Mutations in a minibinder against a BlaI/MecI/CopY family regulator

The target is a BlaI/MecI/CopY family transcriptional regulator from Anaerobutyricum.

Target sequence: MPRGKAKLTNSEREILETMWEYGESITATNLAKVSTSKTWKTSSVHLLINSLLNKDYIEVVGFEKTTKNYARKFQPVLPKTEFILTEILDAFNNSTGELFDSLIAMSSKEELISAKAKIEEKLK

Starting binder sequence: SPEEIAEQARRLFEAILEMEPDNPEEAIEMFEEIFENQIRRLIRARRAGLISEEEFKKALKKARLTYEEFVKKFLERRKRQ

Computed backbone of the complex, before any changes:
């Protein structure tokens, strides 16, 4: 998630969640079709897609032929796990120290031993 | 990496040519969208510290040349039809 970008609305967040669940790139029409419990109107799907594109939360990754012309295919810029991490970092005011402190406090001894090895490998 | 970003963009450019779009304005818009997406990916990589400023500038120049190459290929193929 780009830092300093506008916050997501509830509808925009719902669309991102649907895209992550879908698991591959999707057209706006198919997104509306698979969004079974949405709070946003189907007629708004293109506006919401364009808003997410402008905010750099989703990107065009292909095209699909339709009966009339071509439809853009979209996917989230970040996998869901990385998106959640950026939100956590934002909540910690981008202080990785506080995040690491919290993770250490929550971790088992076994997890800490594993993390130590991974940290040492990364620092080489 | 810039190479992976460029390769993905090239694959999309080639796919558009293979589709043989009927409407030239629509086809050029699709090429522009691929180019803009490539630029956004490069900007994200630069902001994340994954590439240097020099690598970023080089990748931008190459991205524009590739976009221009495919627009030219598309227009030339239409003249032969």
């Amino acid at each position: 998630m780009p830092r300093g970008k506008a916050k997501l609305t509830n509808s925009e967040r719902e669309i991102l969640e649907t895209m992550w669940e879908y698991g591959e790139s999707i057209t706006a029409t198919n997104l509306a079709k698979v969004s079974t419990s949405k709070t946003w109107k189907t007629s708004s799907v293109h506006l919401l897609i364009n808003s997410l594109l402008n905010k750099d939360y989703i990107e065009v990754v292909g095209f699909e032929k339709t009966t009339k012309n071509y439809a853009r295919k979209f996917q989230p810029v970040l996998p869901k796990t990385e998106f959640i991490l950026t939100e956590i970092l934002d909540a910690f005011n981008n202080s990785t120290g506080e995040l690491f402190d919290s993770l250490i406090a929550m971790s088992s001894k076994e997890e800490l031993i594993s993390a130590k090895a991974k940290i040492e490998e990364k620092l080489k | 990496s810039p190479e992976e970003i460029a390769e993905q963009a090239r694959r999309l450019f080639e796919a558009i040519l293979e589709m043989e779009p009927d409407n030239p304005e629509e086809a050029i818009e699709m090429f522009e969208e691929i180019f803009e997406n490539q630029i956004r990916r490069l900007i994200r990589a630069r902001r994340a510290g994954l590439i240097s400023e020099e690598e970023f500038k080089k990748a931008l120049k190459k991205a524009r040349l590739t976009y221009e190459e495919f627009v030219k290929k598309f227009l030339e193929r239409r003249k032969r039809q």

All structures, and all judgments that a mutation strengthens, weakens or maintains binding, are computed rather than measured.

1. The first variant is p.Glu26Tyr + p.Met30Tyr, in binder helix 2, where Glu26 touches target Asn69 and Met30 lies against target Phe63 and Tyr70. It is expected to be a weaker binder than the starting design, which remains the current lead. The tyrosines keep those contacts, and Tyr30 adds a hydrogen bond to the backbone of target Tyr70. The rings may be too bulky, but neither can be blamed individually.

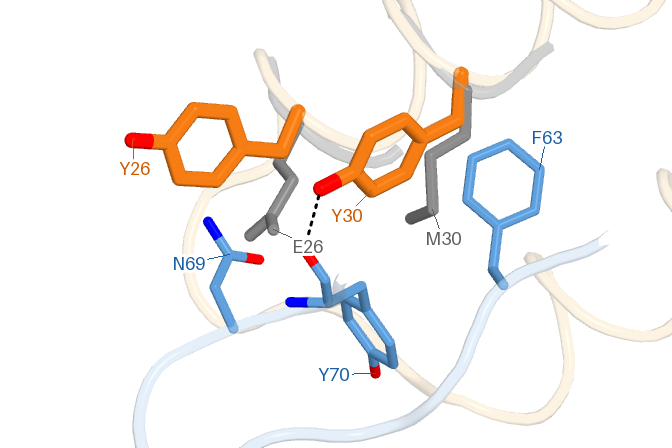
The p.Glu26Tyr + p.Met30Tyr mutations with target Phe63, Asn69 and Tyr70, showing old side chains in gray, new ones in orange and target residues in blue. Throughout, dashed lines are the polar contacts of just the one model drawn; the text goes by what most predictions agree on, which may be fewer bonds.

2. The mutation p.Glu26Met changes only the glutamate beside target Asn69. Predicted binding is about the same, and the current lead is retained. Methionine also touches Asn69, suggesting that this contact does not need a negative charge.

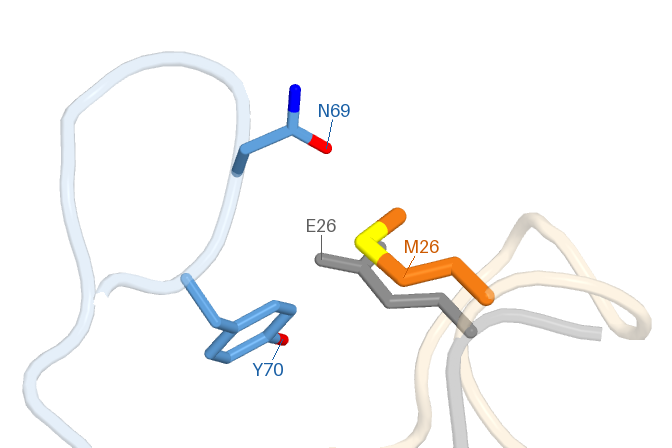
The p.Glu26Met mutation with target Asn69 and Tyr70.

3. In p.Ile16Leu + p.Arg47Gly, the helix 1 isoleucine being replaced rests on target Phe63, while the helix 2 arginine has no persistent target contact. Computed binding goes down. Neither new residue holds a contact with the target. Leucine may be poorly shaped to reach the ring, or glycine may loosen the helix; the pair does not separate these possibilities.

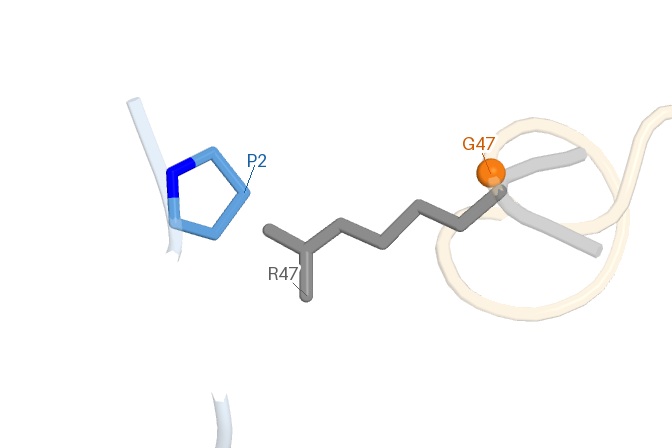
The p.Arg47Gly mutation with target Pro2.

4. The variant p.Leu12Met + p.Glu26Gln alters a helix 1 leucine touching target Val61 and the glutamate touching target Asn69. The predicted effect is positive, and both mutations enter the current lead. Met12 still meets Val61, while Gln26 hydrogen-bonds to Asn69 and lies against both it and target Tyr70. An amide can donate as well as accept hydrogen bonds, which may suit asparagine, although either mutation could account for the gain.

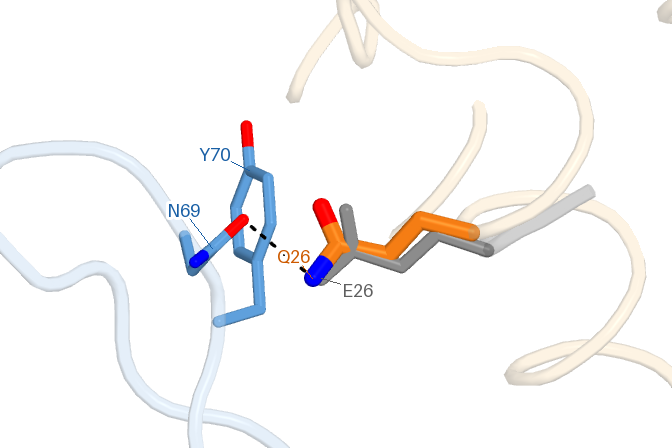
The p.Glu26Gln mutation with target Asn69 and Tyr70.

5. Next, p.Arg44Ala + p.Arg47Phe replaces two helix 2 arginines. Arg44 forms salt bridges with target Asp56 and Glu59 and touches target Val77, whereas Arg47 has no regular partner. Predicted binding is much weaker. The binder can no longer be placed reliably, so its new contacts are unknown. Loss of the salt bridges is a plausible cause, though Phe47 may contribute.

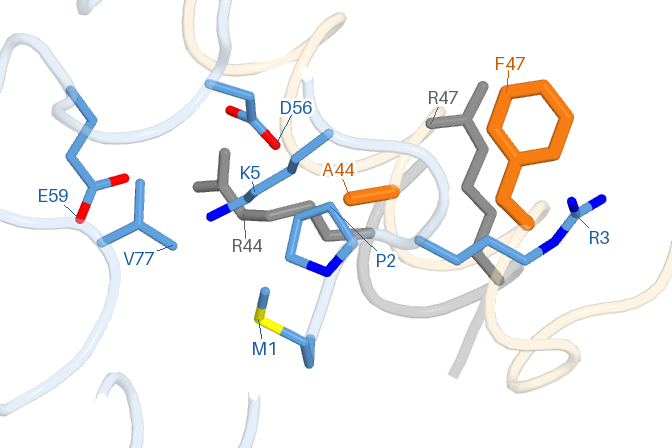
The p.Arg44Ala + p.Arg47Phe mutations with target residues including Asp56, Glu59 and Val77.

6. The single mutation p.Arg44Met replaces the same partner of target Asp56, Glu59 and Val77. Computed binding goes down sharply, and the binder's position is again uncertain. Methionine is long and flexible but uncharged, which suggests that the acidic patch needs more from arginine than its reach.

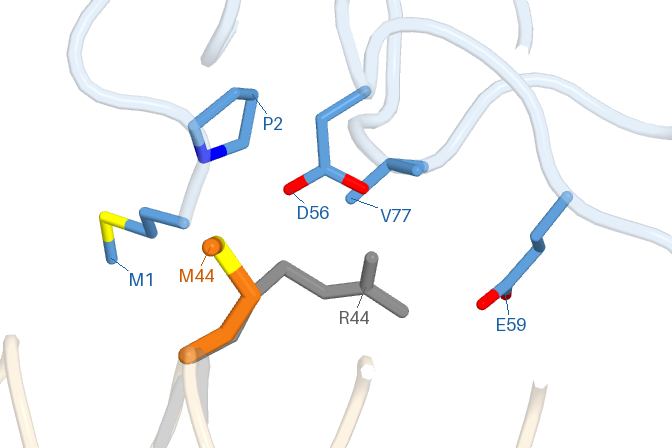
The p.Arg44Met variant laid onto the current lead's pose, near target Asp56, Glu59 and Val77.

7. With p.Met30Leu, a branched side chain replaces the methionine lying against target Phe63 and Tyr70. This is predicted to be very harmful. Leucine touches both rings, but binder Gln26 loses its close packing against target Asn69. Branching may change how helix 2 sits over the aromatic pair.

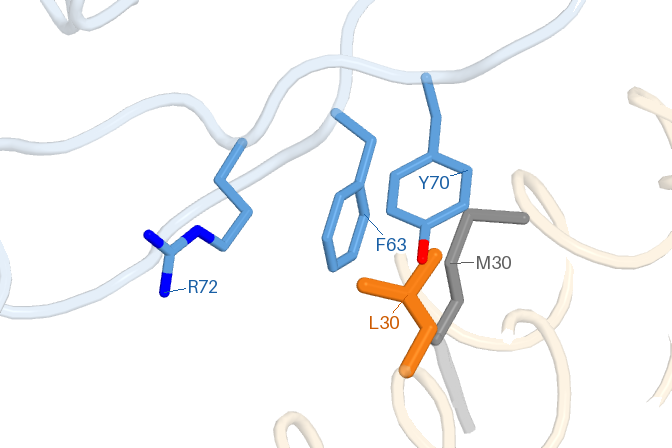
The p.Met30Leu mutation with target Phe63, Tyr70 and Arg72.

8. The variant p.Pro21Val + p.Arg41Tyr changes a loop proline touching target Tyr70 and a helix 2 arginine salt-bridged to target Glu59. It is expected to be a far weaker binder. Neither replacement maintains contact with the target. The lost charge pair, a less rigid loop, or both could be responsible.

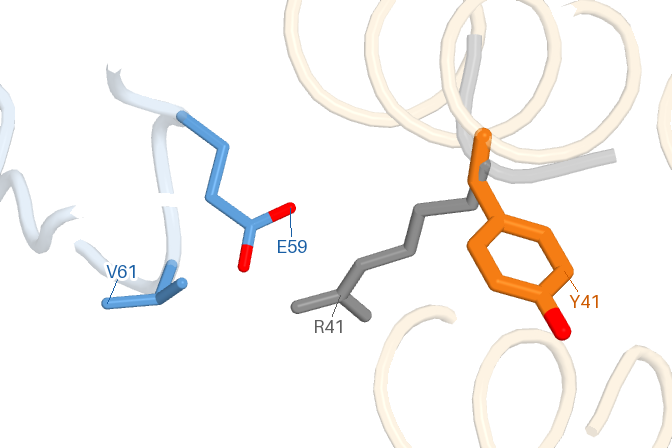
The p.Arg41Tyr mutation with target Glu59 and Val61.

9. In helix 2, p.Glu33Val replaces a glutamate that touches target Val60, Phe63 and Arg72, forming a salt bridge with the last. The mutation is predicted to be harmless but brings no clear gain, so the current lead stands. Valine keeps Val60 and Phe63 and gives up Arg72. A better nonpolar match may offset the missing salt bridge.

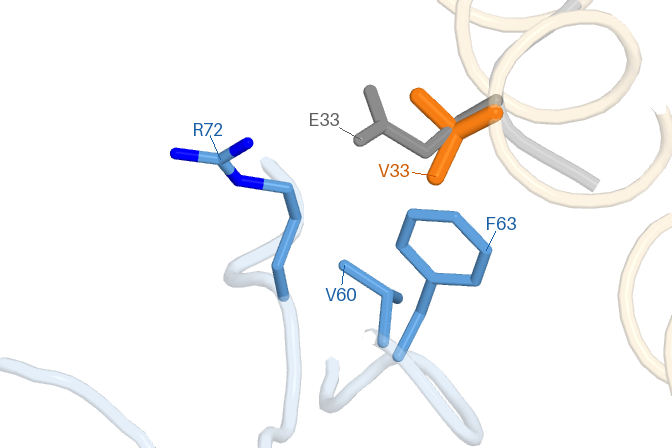
The p.Glu33Val mutation with target Val60, Phe63 and Arg72.

10. The pair p.Ile16Met + p.Arg47Val replaces the isoleucine on target Phe63 and the arginine without a lasting partner. The predicted effect is negative. Met16 reaches target Phe63 and Tyr70, binder Met12 gains target Val60, and Val47 stays unengaged. However, binder Gln26 loses its hydrogen bond to target Asn69, and binder Glu33 leaves Phe63. These losses may outweigh the additions, and valine's low helix propensity could also matter.

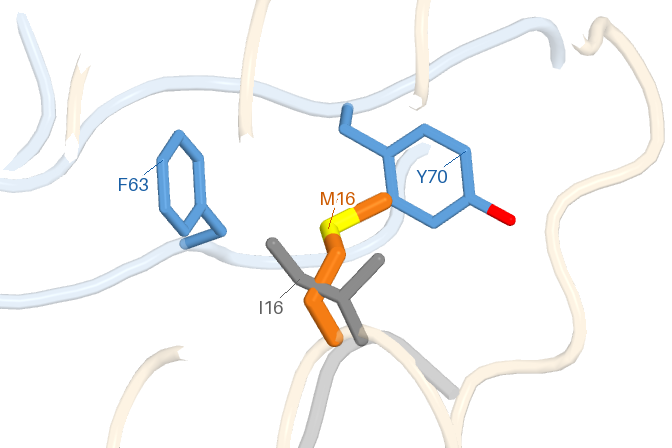
The p.Ile16Met mutation with target Phe63 and Tyr70.

11. The mutation p.Met12Phe puts an aromatic ring where methionine meets target Val61. Predicted binding is far weaker. Phenylalanine still touches Val61, so the contacts alone do not explain the result. A rigid ring may fit less readily here than leucine or methionine.

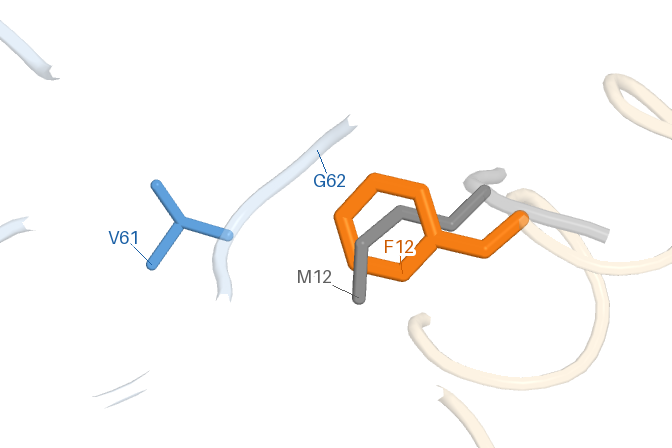
The p.Met12Phe mutation with target Val61 and Gly62.

12. In p.Arg44Phe, a ring replaces the arginine that pairs with target Asp56 and Glu59 and touches target Val77. Computed binding drops steeply, and no dependable binding arrangement emerges. As with methionine, hydrophobic bulk appears unable to stand in for the salt bridges.

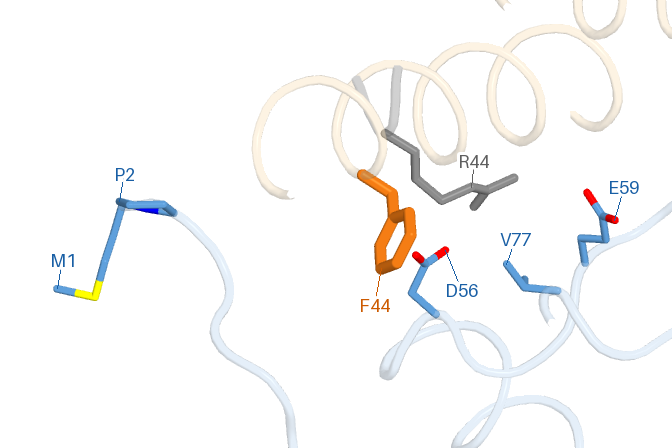
The p.Arg44Phe mutation with target residues including Asp56, Glu59 and Val77.

13. The variant p.Met19Phe + p.Arg44Phe combines that mutation with a change to the helix 1 methionine touching target Tyr70. It is expected to be a much weaker binder than the current lead. Its placement is too uncertain to assign contacts. Since p.Arg44Phe alone has a similar outcome, little can be inferred about position 19.

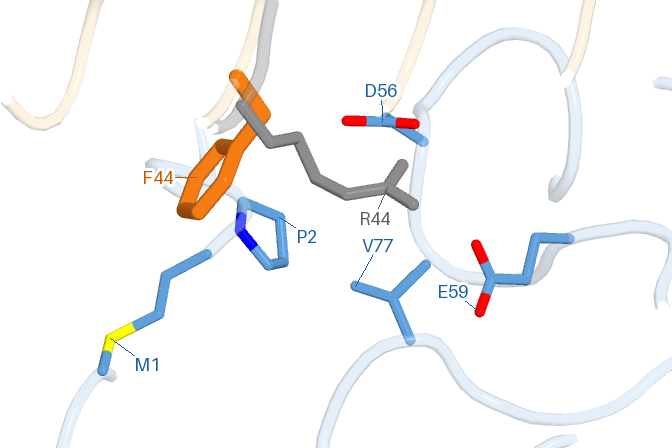
The p.Arg44Phe mutation near target Asp56, Glu59 and Val77, with the variant laid onto the current lead's pose.

14. The mutation p.Glu33Ile replaces the glutamate that rests on target Val60 and Phe63 and pairs with target Arg72. Computed binding goes up, and this variant becomes the current lead. Isoleucine retains Val60 and Phe63. Elsewhere, binder Arg40 gains a salt bridge with target Asp56, while binder Gln26 loses its packing against target Asn69. Isoleucine is one carbon larger than valine and may cover the nonpolar patch more fully.

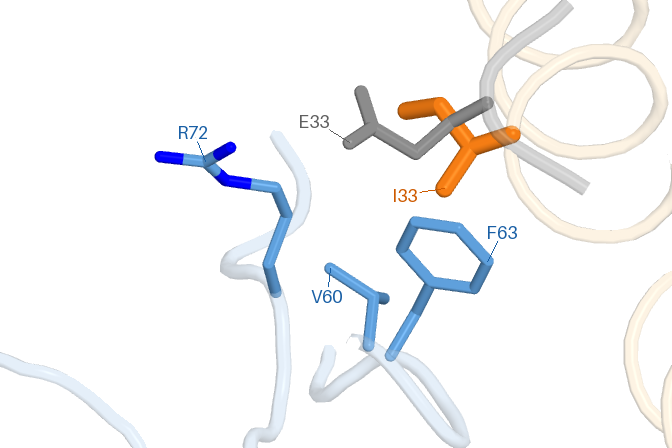
The p.Glu33Ile mutation with target Val60, Phe63 and Arg72.

15. One turn along helix 2, p.Asn37Thr changes an asparagine that touches target Glu59 and hydrogen-bonds to the backbone of target Val60. It is predicted to be helpful and joins the current lead. Threonine preserves both interactions, and binder Ile34 now reaches target Val61. The compact side chain may let the helix settle closer to the target strand.

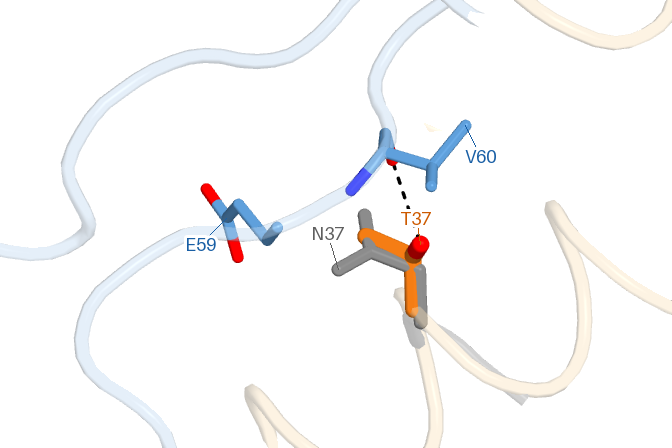
The p.Asn37Thr mutation with target Glu59 and Val60.

16. The variant p.Met30Ile replaces the methionine over target Phe63 and Tyr70. Predicted binding is weaker. Isoleucine meets both rings, but binder Met19, Ile34 and Thr37 lose touch with target Phe63, Val61 and Glu59, respectively. As with leucine, a branched residue here seems to disturb the surrounding fit.

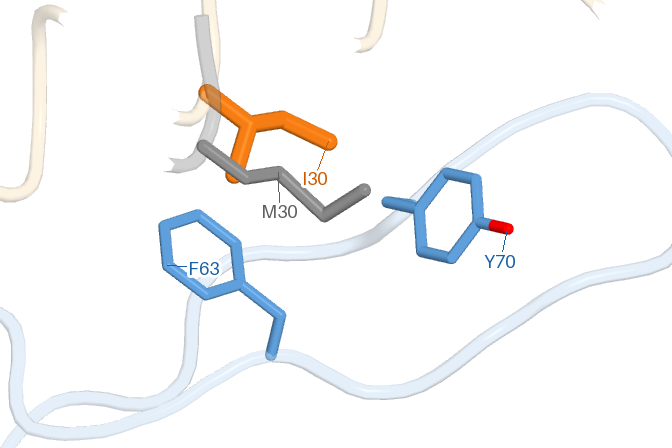
The p.Met30Ile mutation with target Phe63 and Tyr70.

17. The mutation p.Arg44Glu reverses the charge of the residue engaging target Asp56, Glu59 and Val77. It is predicted to be harmful and is not kept. Glu44 makes no sustained target contact, and binder Arg40 loses its salt bridge to Asp56 and its hydrogen bond to the backbone of target Leu53. Loss of positive charge is again the likely cause, perhaps with added repulsion. The drop is smaller than with neutral replacements, but those are compared with an earlier lead.

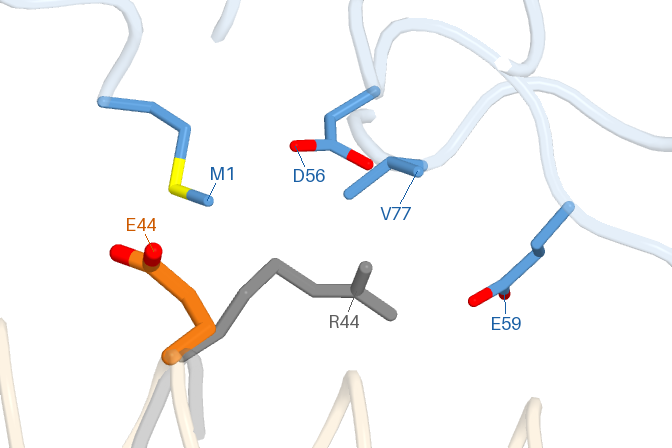
The p.Arg44Glu mutation with target Met1, Asp56, Glu59 and Val77.

The best design is variant 15, carrying p.Leu12Met + p.Glu26Gln + p.Glu33Ile + p.Asn37Thr. It is expected to be a much stronger binder than the starting design, and its interface is modelled with confidence.

Final binder sequence: SPEEIAEQARRMFEAILEMEPDNPEQAIEMFEIIFETQIRRLIRARRAGLISEEEFKKALKKARLTYEEFVKKFLERRKRQ

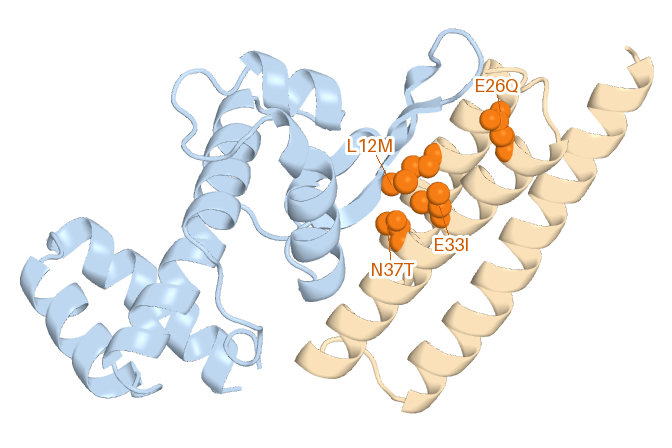
The final complex, with the target in pale blue, the binder in pale orange and side chains that differ from the start as orange spheres.

The predictions favor a binder that covers target Val60, Val61, Phe63 and Tyr70 with nonaromatic hydrophobic side chains: methionines at 12, 19 and 30, and isoleucines at 16, 33 and 34. Around these, the favored design places hydrogen-bonding residues, with Gln26 facing target Asn69, Glu29 facing target Tyr70 and Thr37 facing the backbone of target Val60. Binder Arg40, Arg41 and Arg44 supply positive charge to target Asp56 and Glu59. The evidence is clearest for Arg44 and Met30, whereas the roles of positions 29, 34 and 40 rest on modelled contacts alone. The predictions argue against replacing Arg44, branching at position 30 or placing phenylalanine at 12, but favor exchanging the salt bridge at 33 for isoleucine's nonpolar contacts.